User: The target is a DUF4625 domain-containing protein from a Flavobacteriales bacterium.

Target sequence: MKKIFFLAPMLIIFSCQVQNEPPIINSVNLTSSNIQKVEGAFLEFNYDFSDDSGLNQFRASILDNFENARFQSAPWNWEKDYDLSGTSSIDTIQVALPYPDLEPGRYELTITVQDINEAETVKKNIFYIYEYE

Starting minibinder: GEEIERLGDGYVKRVTRDAERGEWTLRIEIEAAPPEEDQDPGYQNLRLTIRIREPDGRIFKLLMRARIRKDDPDAVDKLADDVRDVLDHFVEND

Predicted starting complex, target first:
């Protein structure tokens, strides 16, 4: 009876040494960082993510950005979640400008990648929206 | 450009700054903007209208927002320097 229970502590020791490795953002590249404000314009980015444990999702969000100044509201305040699967994901995403309802200006794309263990990695990219007069 | 001091506390009403790089020109018009709810009163919000003239004469604009410390006498000039990097970005990626 006592000899059988002696093996249980060894299983607990292994379970207490969880390694939590965050997902890897190998790249996030914008096709162009200068986008003219015209009907049908979009932000386009390519991504390459990997995680040995498995990818779960990523969130893309867009807010205006300048000088580390933050406002609670932005002219373009957008976000979307994307499902991921497997240990590697490479794709291209297009985000339509909400034409004409945005201000030309400086914007920030924030990419947050999450693995199946809910560990996260973040990357930010600056881009500009401009308008000819 | 016009500058109007208010109460001697470093408040910015309107400021204009200019820059150039080769045949490209930049004009920054900086204006007061309303504070946000619960904003630290030591800060002032600003709205920037940035106009860039290309060598061919076409003009495009960007609108930007900034927040500065009222007690920093260099804040507007630092802001203008950071906006000059925007001009460099467009020149280099034309």

Expert: All structures and binding effects discussed here are computed, not measured.

User: How does the binder fare with Arg58→Tyr + Leu63→Phe + Lys78→Ser?

Expert: Predicted affinity is about the same, so the starting sequence remains the working design. On binder strand 4, Tyr58 lies against target Tyr132 as arginine does, and Phe63 keeps leucine's contacts with target Glu103 and Pro104. Position 78, in the helix, has no steady partner either way.

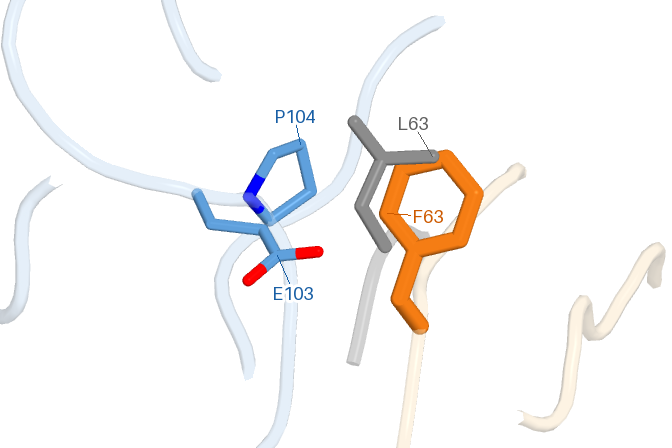
Leu63→Phe beside target Glu103 and Pro104, with the old side chain gray, the new one orange and target residues blue. In every panel, a dashed line is a polar contact in that particular model; the description keeps to bonds found in a majority of the models.

User: What about Arg65→Phe + Val86→Trp?

Expert: This candidate ranks lower. On strand 4, Phe65 touches target Ala69 and Phe71 but cannot reproduce arginine's salt bridge to Asp64 or hydrogen bond to Ser73. In the helix, Trp86 adds a hydrogen bond to target Asn34, yet the binder shifts and its His89 and Phe90 leave target Tyr128. Lost polar contacts or added bulk could be responsible.

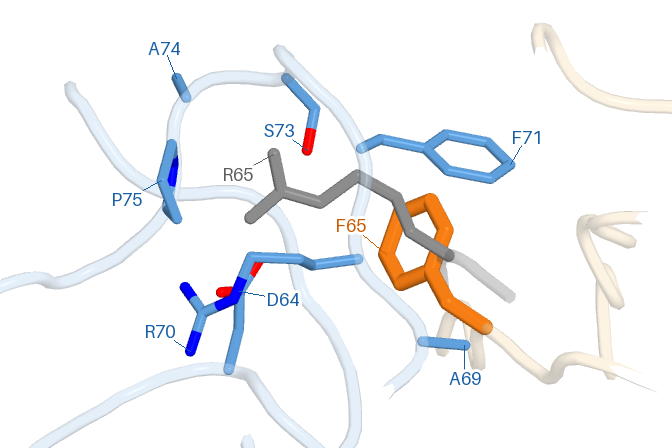
Arg65→Phe among target residues including Asp64, Ala69, Phe71 and Ser73.

User: And Phe60→Trp + Leu63→Ala?

Expert: The calculation strongly disfavors it. Trp60, on strand 4, still meets target Tyr130 and Tyr132. Ala63 keeps the backbone hydrogen bond to target Pro104 but loses leucine's packing against Glu103 and Pro104, and the binder moves. The two effects cannot be separated.

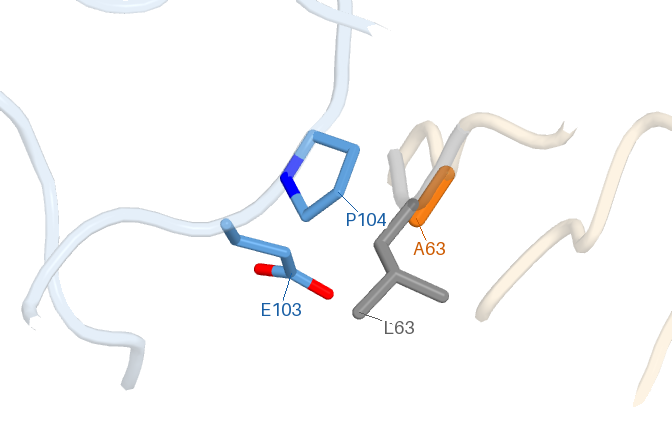
Leu63→Ala next to target Glu103 and Pro104.

User: What does Glu36→Asp + Leu63→Glu do?

Expert: It ranks about level. The shorter Asp36, in a binder loop, leaves target Phe71 and only grazes Arg70. Glu63 brings a like charge near target Glu103 but retains the backbone bond to Pro104, suggesting that this position does not require a hydrophobic side chain.

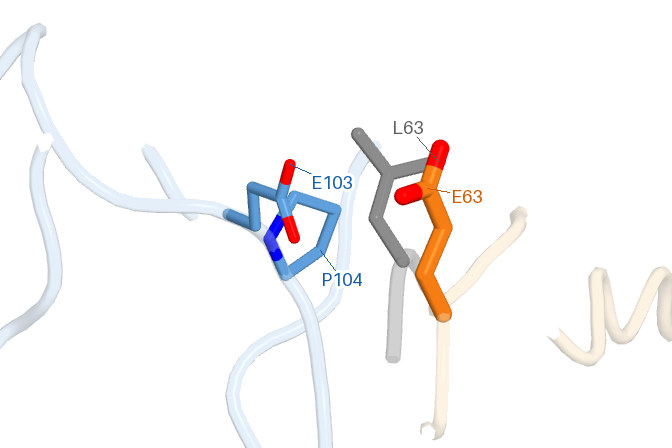
Leu63→Glu alongside target Glu103 and Pro104.

User: How about Ala66→Asn + Val86→Arg?

Expert: Predicted affinity is far lower. In the working design, Ala66 touches target Phe66, and Val86 touches target Tyr128. Polar or charged replacements may suit these aromatic neighbors poorly, but the candidate cannot be placed reliably, so its contacts are unknown.

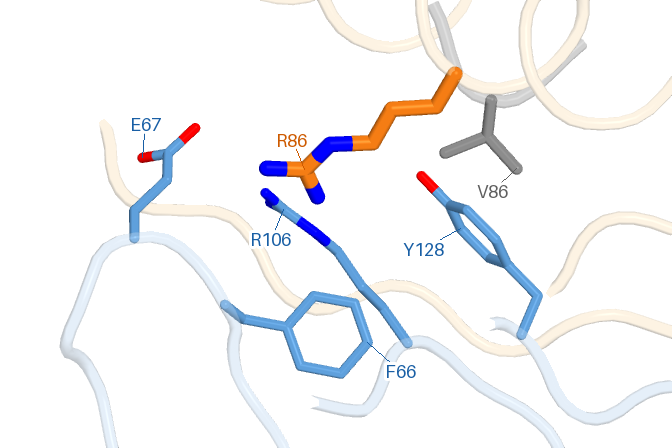
Val86→Arg with target Phe66, Glu67, Arg106 and Tyr128.

User: What happens with Ile59→Val + Phe60→Lys?

Expert: The pair is predicted to improve binding and enters the working design. Val59 keeps the strand's backbone bond to target Glu133 and now also rests against that residue. Lys60 contacts target Tyr130 and Tyr132 as phenylalanine does, plausibly because its long hydrocarbon stem and positive tip both suit aromatic rings. Binder Leu62 also gains contact with target Pro104. Neither substitution can be credited alone.

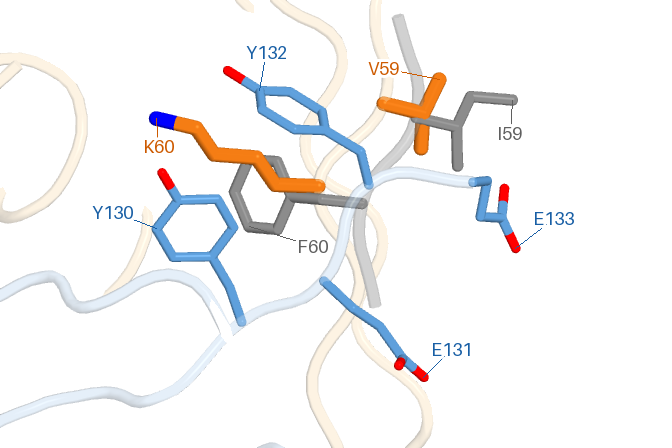
Ile59→Val + Phe60→Lys along target residues Tyr130 to Glu133.

User: From there, what about Lys60→Pro + Leu63→Phe + Val86→Ile?

Expert: The ranking is essentially unchanged, and the working design stays. Pro60 still meets both target tyrosines, Phe63 adds packing against target Pro104, and Ile86 keeps valine's contact with target Tyr128. Binder Arg47 gains a salt bridge to target Glu103 while binder Glu54 loses target Tyr132, so gains and losses may cancel.

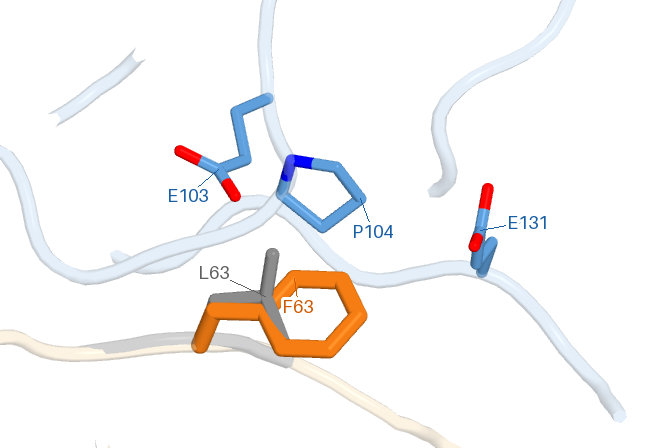
Leu63→Phe near target Glu103, Pro104 and Glu131.

User: And Arg47→His + Arg58→Tyr + Phe90→Trp?

Expert: This candidate is predicted to bind far more weakly. Position 47, on strand 3, has no steady contact before or after. Tyr58 stays against target Tyr132 but lacks the hydrogen bond Arg58 now makes. In the helix, Trp90 keeps phenylalanine's target partners, Asn34, Tyr128 and Tyr130. The lost bond and larger ring may matter, though the contacts hardly explain so large a drop.

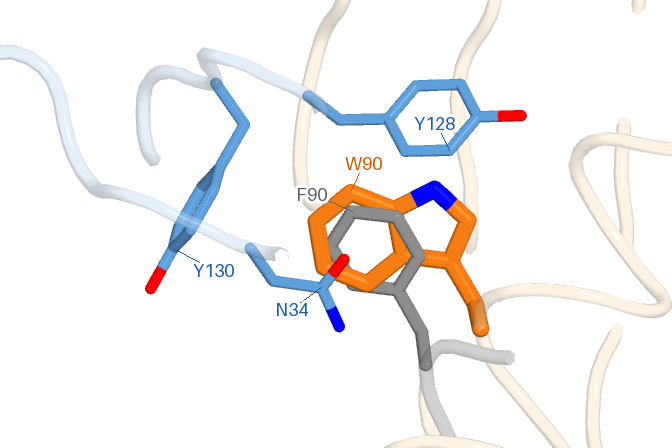
Phe90→Trp beside target Asn34, Tyr128 and Tyr130.

User: What comes of Met64→Ala + Arg69→Glu + Val86→Ile?

Expert: Predicted affinity is higher, and all three are carried forward. On strand 4, Met64 lies against target Arg106, whereas Ala64 meets target Phe71. Ile86 reaches that same ring while keeping target Tyr128, and binder Ala66 joins them. Binder Arg65 gains a backbone bond to target Gln72, and position 69 has no steady contact either way. The small alanine may make room for Phe71 between strand and helix, although its contribution is not isolated.

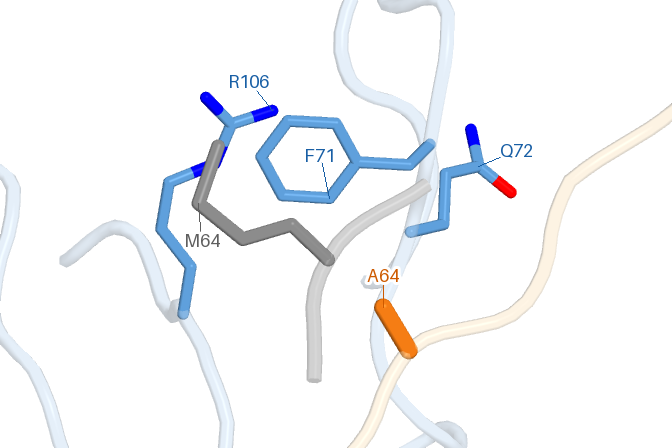
Met64→Ala with target Phe71, Gln72 and Arg106.

User: How does Val59→Asn + Arg65→Lys + Lys78→Leu compare?

Expert: It ranks far lower. Asn59 preserves valine's contacts with target Glu133. Lys65 keeps the backbone bond but loses arginine's contact with target Ala74 and salt bridge to Glu103, perhaps for lack of reach. Leu78 only brushes target Arg70, which Lys78 now rests against.

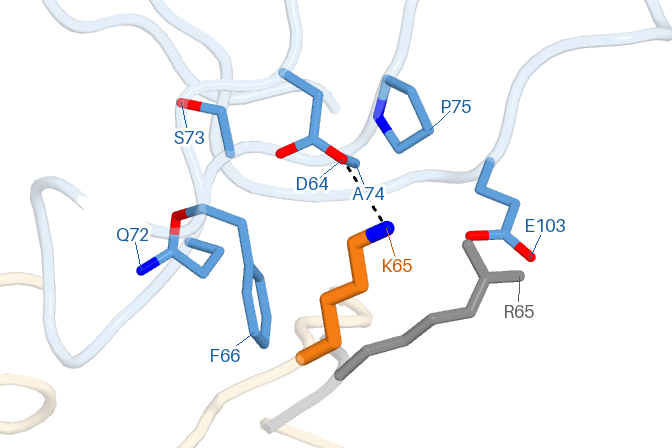
Arg65→Lys among target residues including Gln72, Ala74 and Glu103.

User: What about Glu54→Asp + Leu62→Arg + Phe90→Tyr?

Expert: It is heavily disfavored by the calculation, and no dependable binding arrangement emerges. In the working design, Leu62 nestles against target Gly105, Tyr128 and Tyr130, where arginine's charge may be hard to accommodate. Shortening Glu54 on strand 3 could also break its hydrogen bond to target Tyr132, and Tyr90 adds a hydroxyl at a packed site.

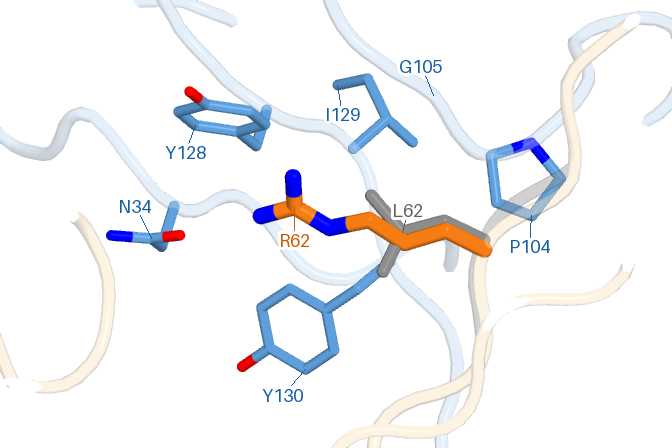
Leu62→Arg with target residues including Gly105, Tyr128 and Tyr130.

User: And Leu62→Met + Val83→Leu + Asn93→Arg?

Expert: These are predicted to impair binding. Met62 keeps leucine's partners, and position 93 only skims target Ser33 and Asn34 either way. In the helix, Leu83 loses valine's contact with target Phe71, and binder Asp82 no longer leans on target Arg70. Shape may therefore matter here as well as hydrophobicity.

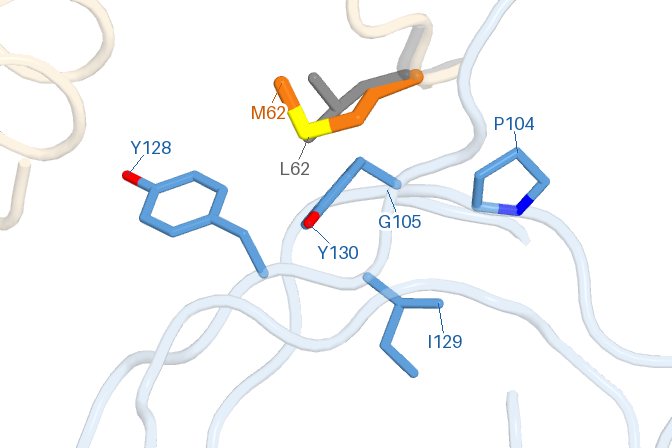
Leu62→Met near target Gly105, Tyr128 and Tyr130.

User: What does Lys61→Tyr + Ala64→Tyr give?

Expert: Predicted affinity is lower. Tyr61 keeps strand 4's backbone bond to target Glu131 and reaches Pro104, but gives up lysine's salt bridge to Glu131. Tyr64 trades target Phe71 for packing and a hydrogen bond with Arg106, while binder Arg65 loses its backbone bond to target Gln72. The new contacts apparently fail to compensate.

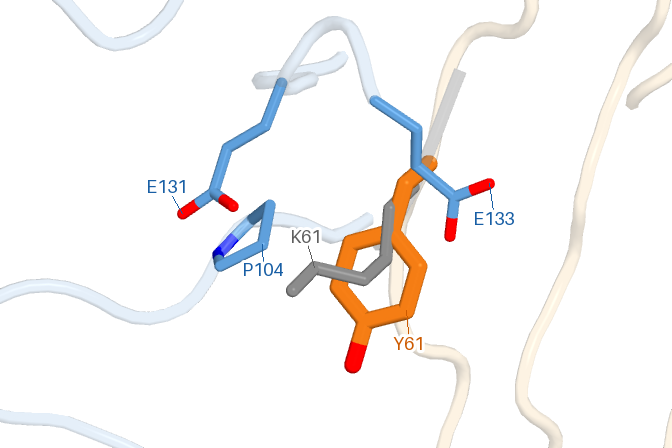
Lys61→Tyr beside target Pro104, Glu131 and Glu133.

User: How about Leu62→Glu + Leu63→Val?

Expert: The candidate is predicted to bind much more weakly. Both positions keep their partners, so contacts alone do not explain it. One plausible cost is burying the charge of Glu62 against target Gly105, Tyr128 and Tyr130, though Val63 could contribute.

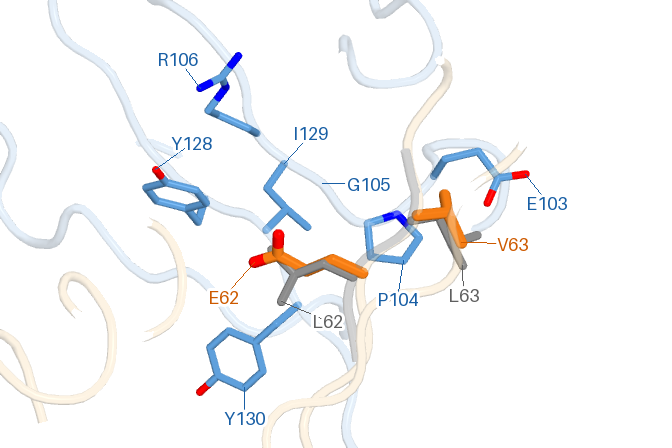
Leu62→Glu + Leu63→Val with target Glu103 to Arg106 and Tyr128 to Tyr130.

User: And Arg6→Leu + Asp18→Glu + Ala64→Phe?

Expert: It ranks far below the working design. Binder positions 6, in a loop, and 18, on strand 1, make no steady contact before or after. Phe64 touches target Phe66, Gly105, Arg106 and Tyr128 but loses Phe71. As with methionine and tyrosine here, a large side chain seems to keep that ring from settling in.

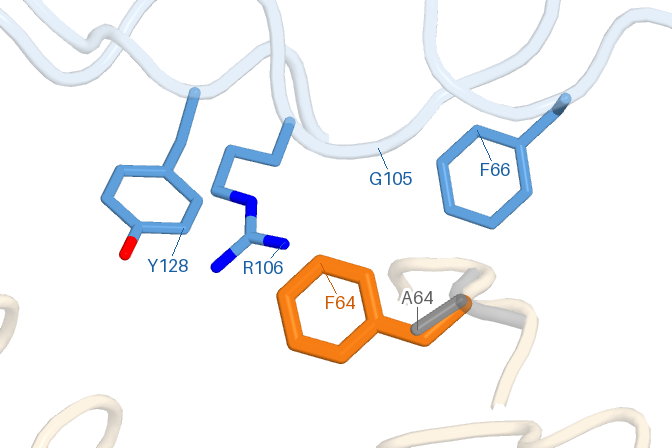
Ala64→Phe near target Phe66, Gly105, Arg106 and Tyr128, with the old binder overlaid on the new pose.

User: What happens with Lys61→Tyr + Arg65→Lys?

Expert: The calculation disfavors it. Tyr61 replaces the salt bridge to target Glu131 with a hydrogen bond and packing. Lys65 again loses target Ala74 and Glu103, suggesting that positive charge alone cannot stand in for arginine's broad guanidinium group.

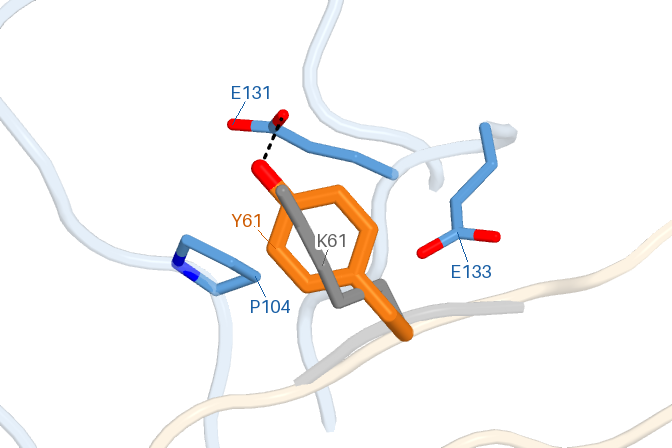
Lys61→Tyr alongside target Pro104, Glu131 and Glu133.

User: What about Arg58→Tyr + Ala66→Leu?

Expert: Predicted affinity is much lower. Tyr58 still touches target Tyr132, but the hydrogen bonds to it from binder positions 54 and 58 disappear. Leu66 only grazes target Asn68, Ala69 and Phe71, and binder Ala64 also loses that ring, so extra bulk may disturb its seat.

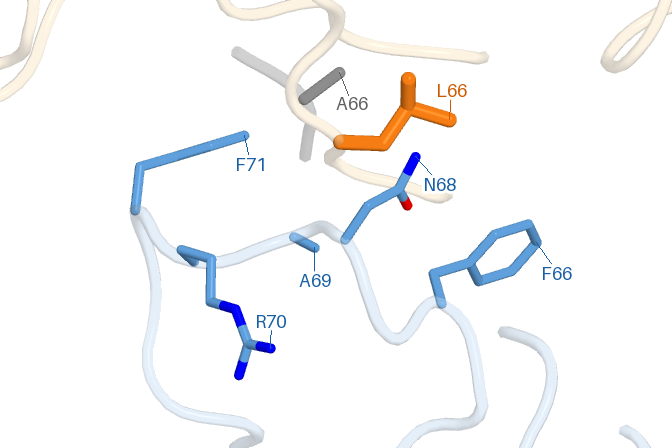
Ala66→Leu near target Phe66 and Asn68 to Phe71.

User: And Lys60→Met + Leu63→Pro?

Expert: This pair is predicted to impair binding severely. Met60 retains lysine's contacts with target Tyr130 and Tyr132. Pro63 has no backbone amide hydrogen, so the bond to target Pro104 is lost, a likely contributor. The salt bridges from binder Lys61 and Arg65 to target Glu131 and Glu103 also vanish.

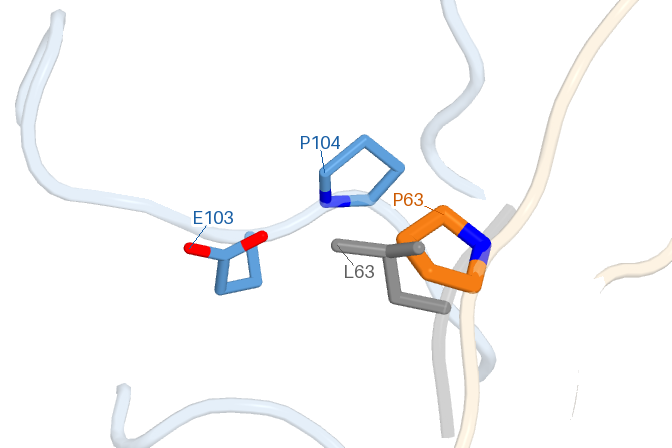
Leu63→Pro beside target Glu103 and Pro104.

User: Which design ranks highest overall?

Expert: The one carrying Ile59→Val + Phe60→Lys + Met64→Ala + Arg69→Glu + Val86→Ile. It is predicted to bind far more tightly than the start, with a confidently modelled interface.

Its sequence: GEEIERLGDGYVKRVTRDAERGEWTLRIEIEAAPPEEDQDPGYQNLRLTIRIREPDGRVKKLLARARIEKDDPDAVDKLADDVRDILDHFVEND

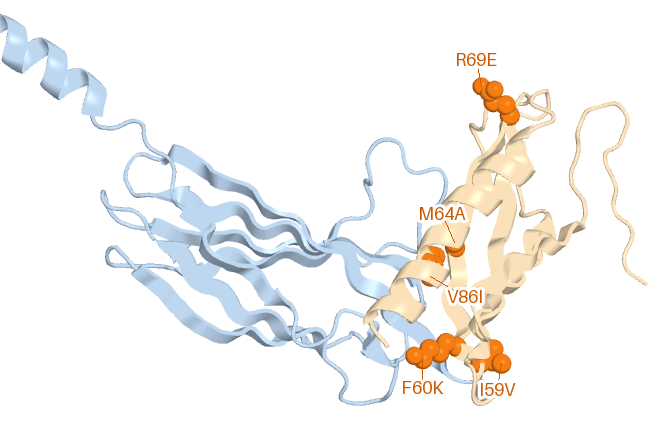
The final complex, with the target pale blue, the binder pale orange and side chains that differ from the start as orange spheres.

User: What does this target want from a binder?

Expert: The predictions favor a strand whose backbone bonds at positions 59, 61, 63 and 65 to target Glu133, Glu131, Pro104 and Gln72, respectively. Binder Arg51, Lys61 and Arg65 add salt bridges to target Glu133, Glu131 and Glu103, while binder Glu54 and Arg58 hydrogen-bond to target Tyr132.

They also favor well-fitted nonpolar side chains around the target's rings: binder Leu62 and Phe90 against Tyr128 and Tyr130, and small Ala64 and Ala66 with branched Val83 and Ile86 around Phe71. Binder position 60 need not be aromatic, with lysine favored alongside Val59, and position 63 tolerates leucine, phenylalanine or glutamate.

Lower-ranking candidates suggest avoiding charge at 62, proline at 63, bulk at 64 or 66, very large residues at 86, and replacement of Lys61, Arg65 or Phe90. Because the substitutions come in groups, each of these preferences remains an inference.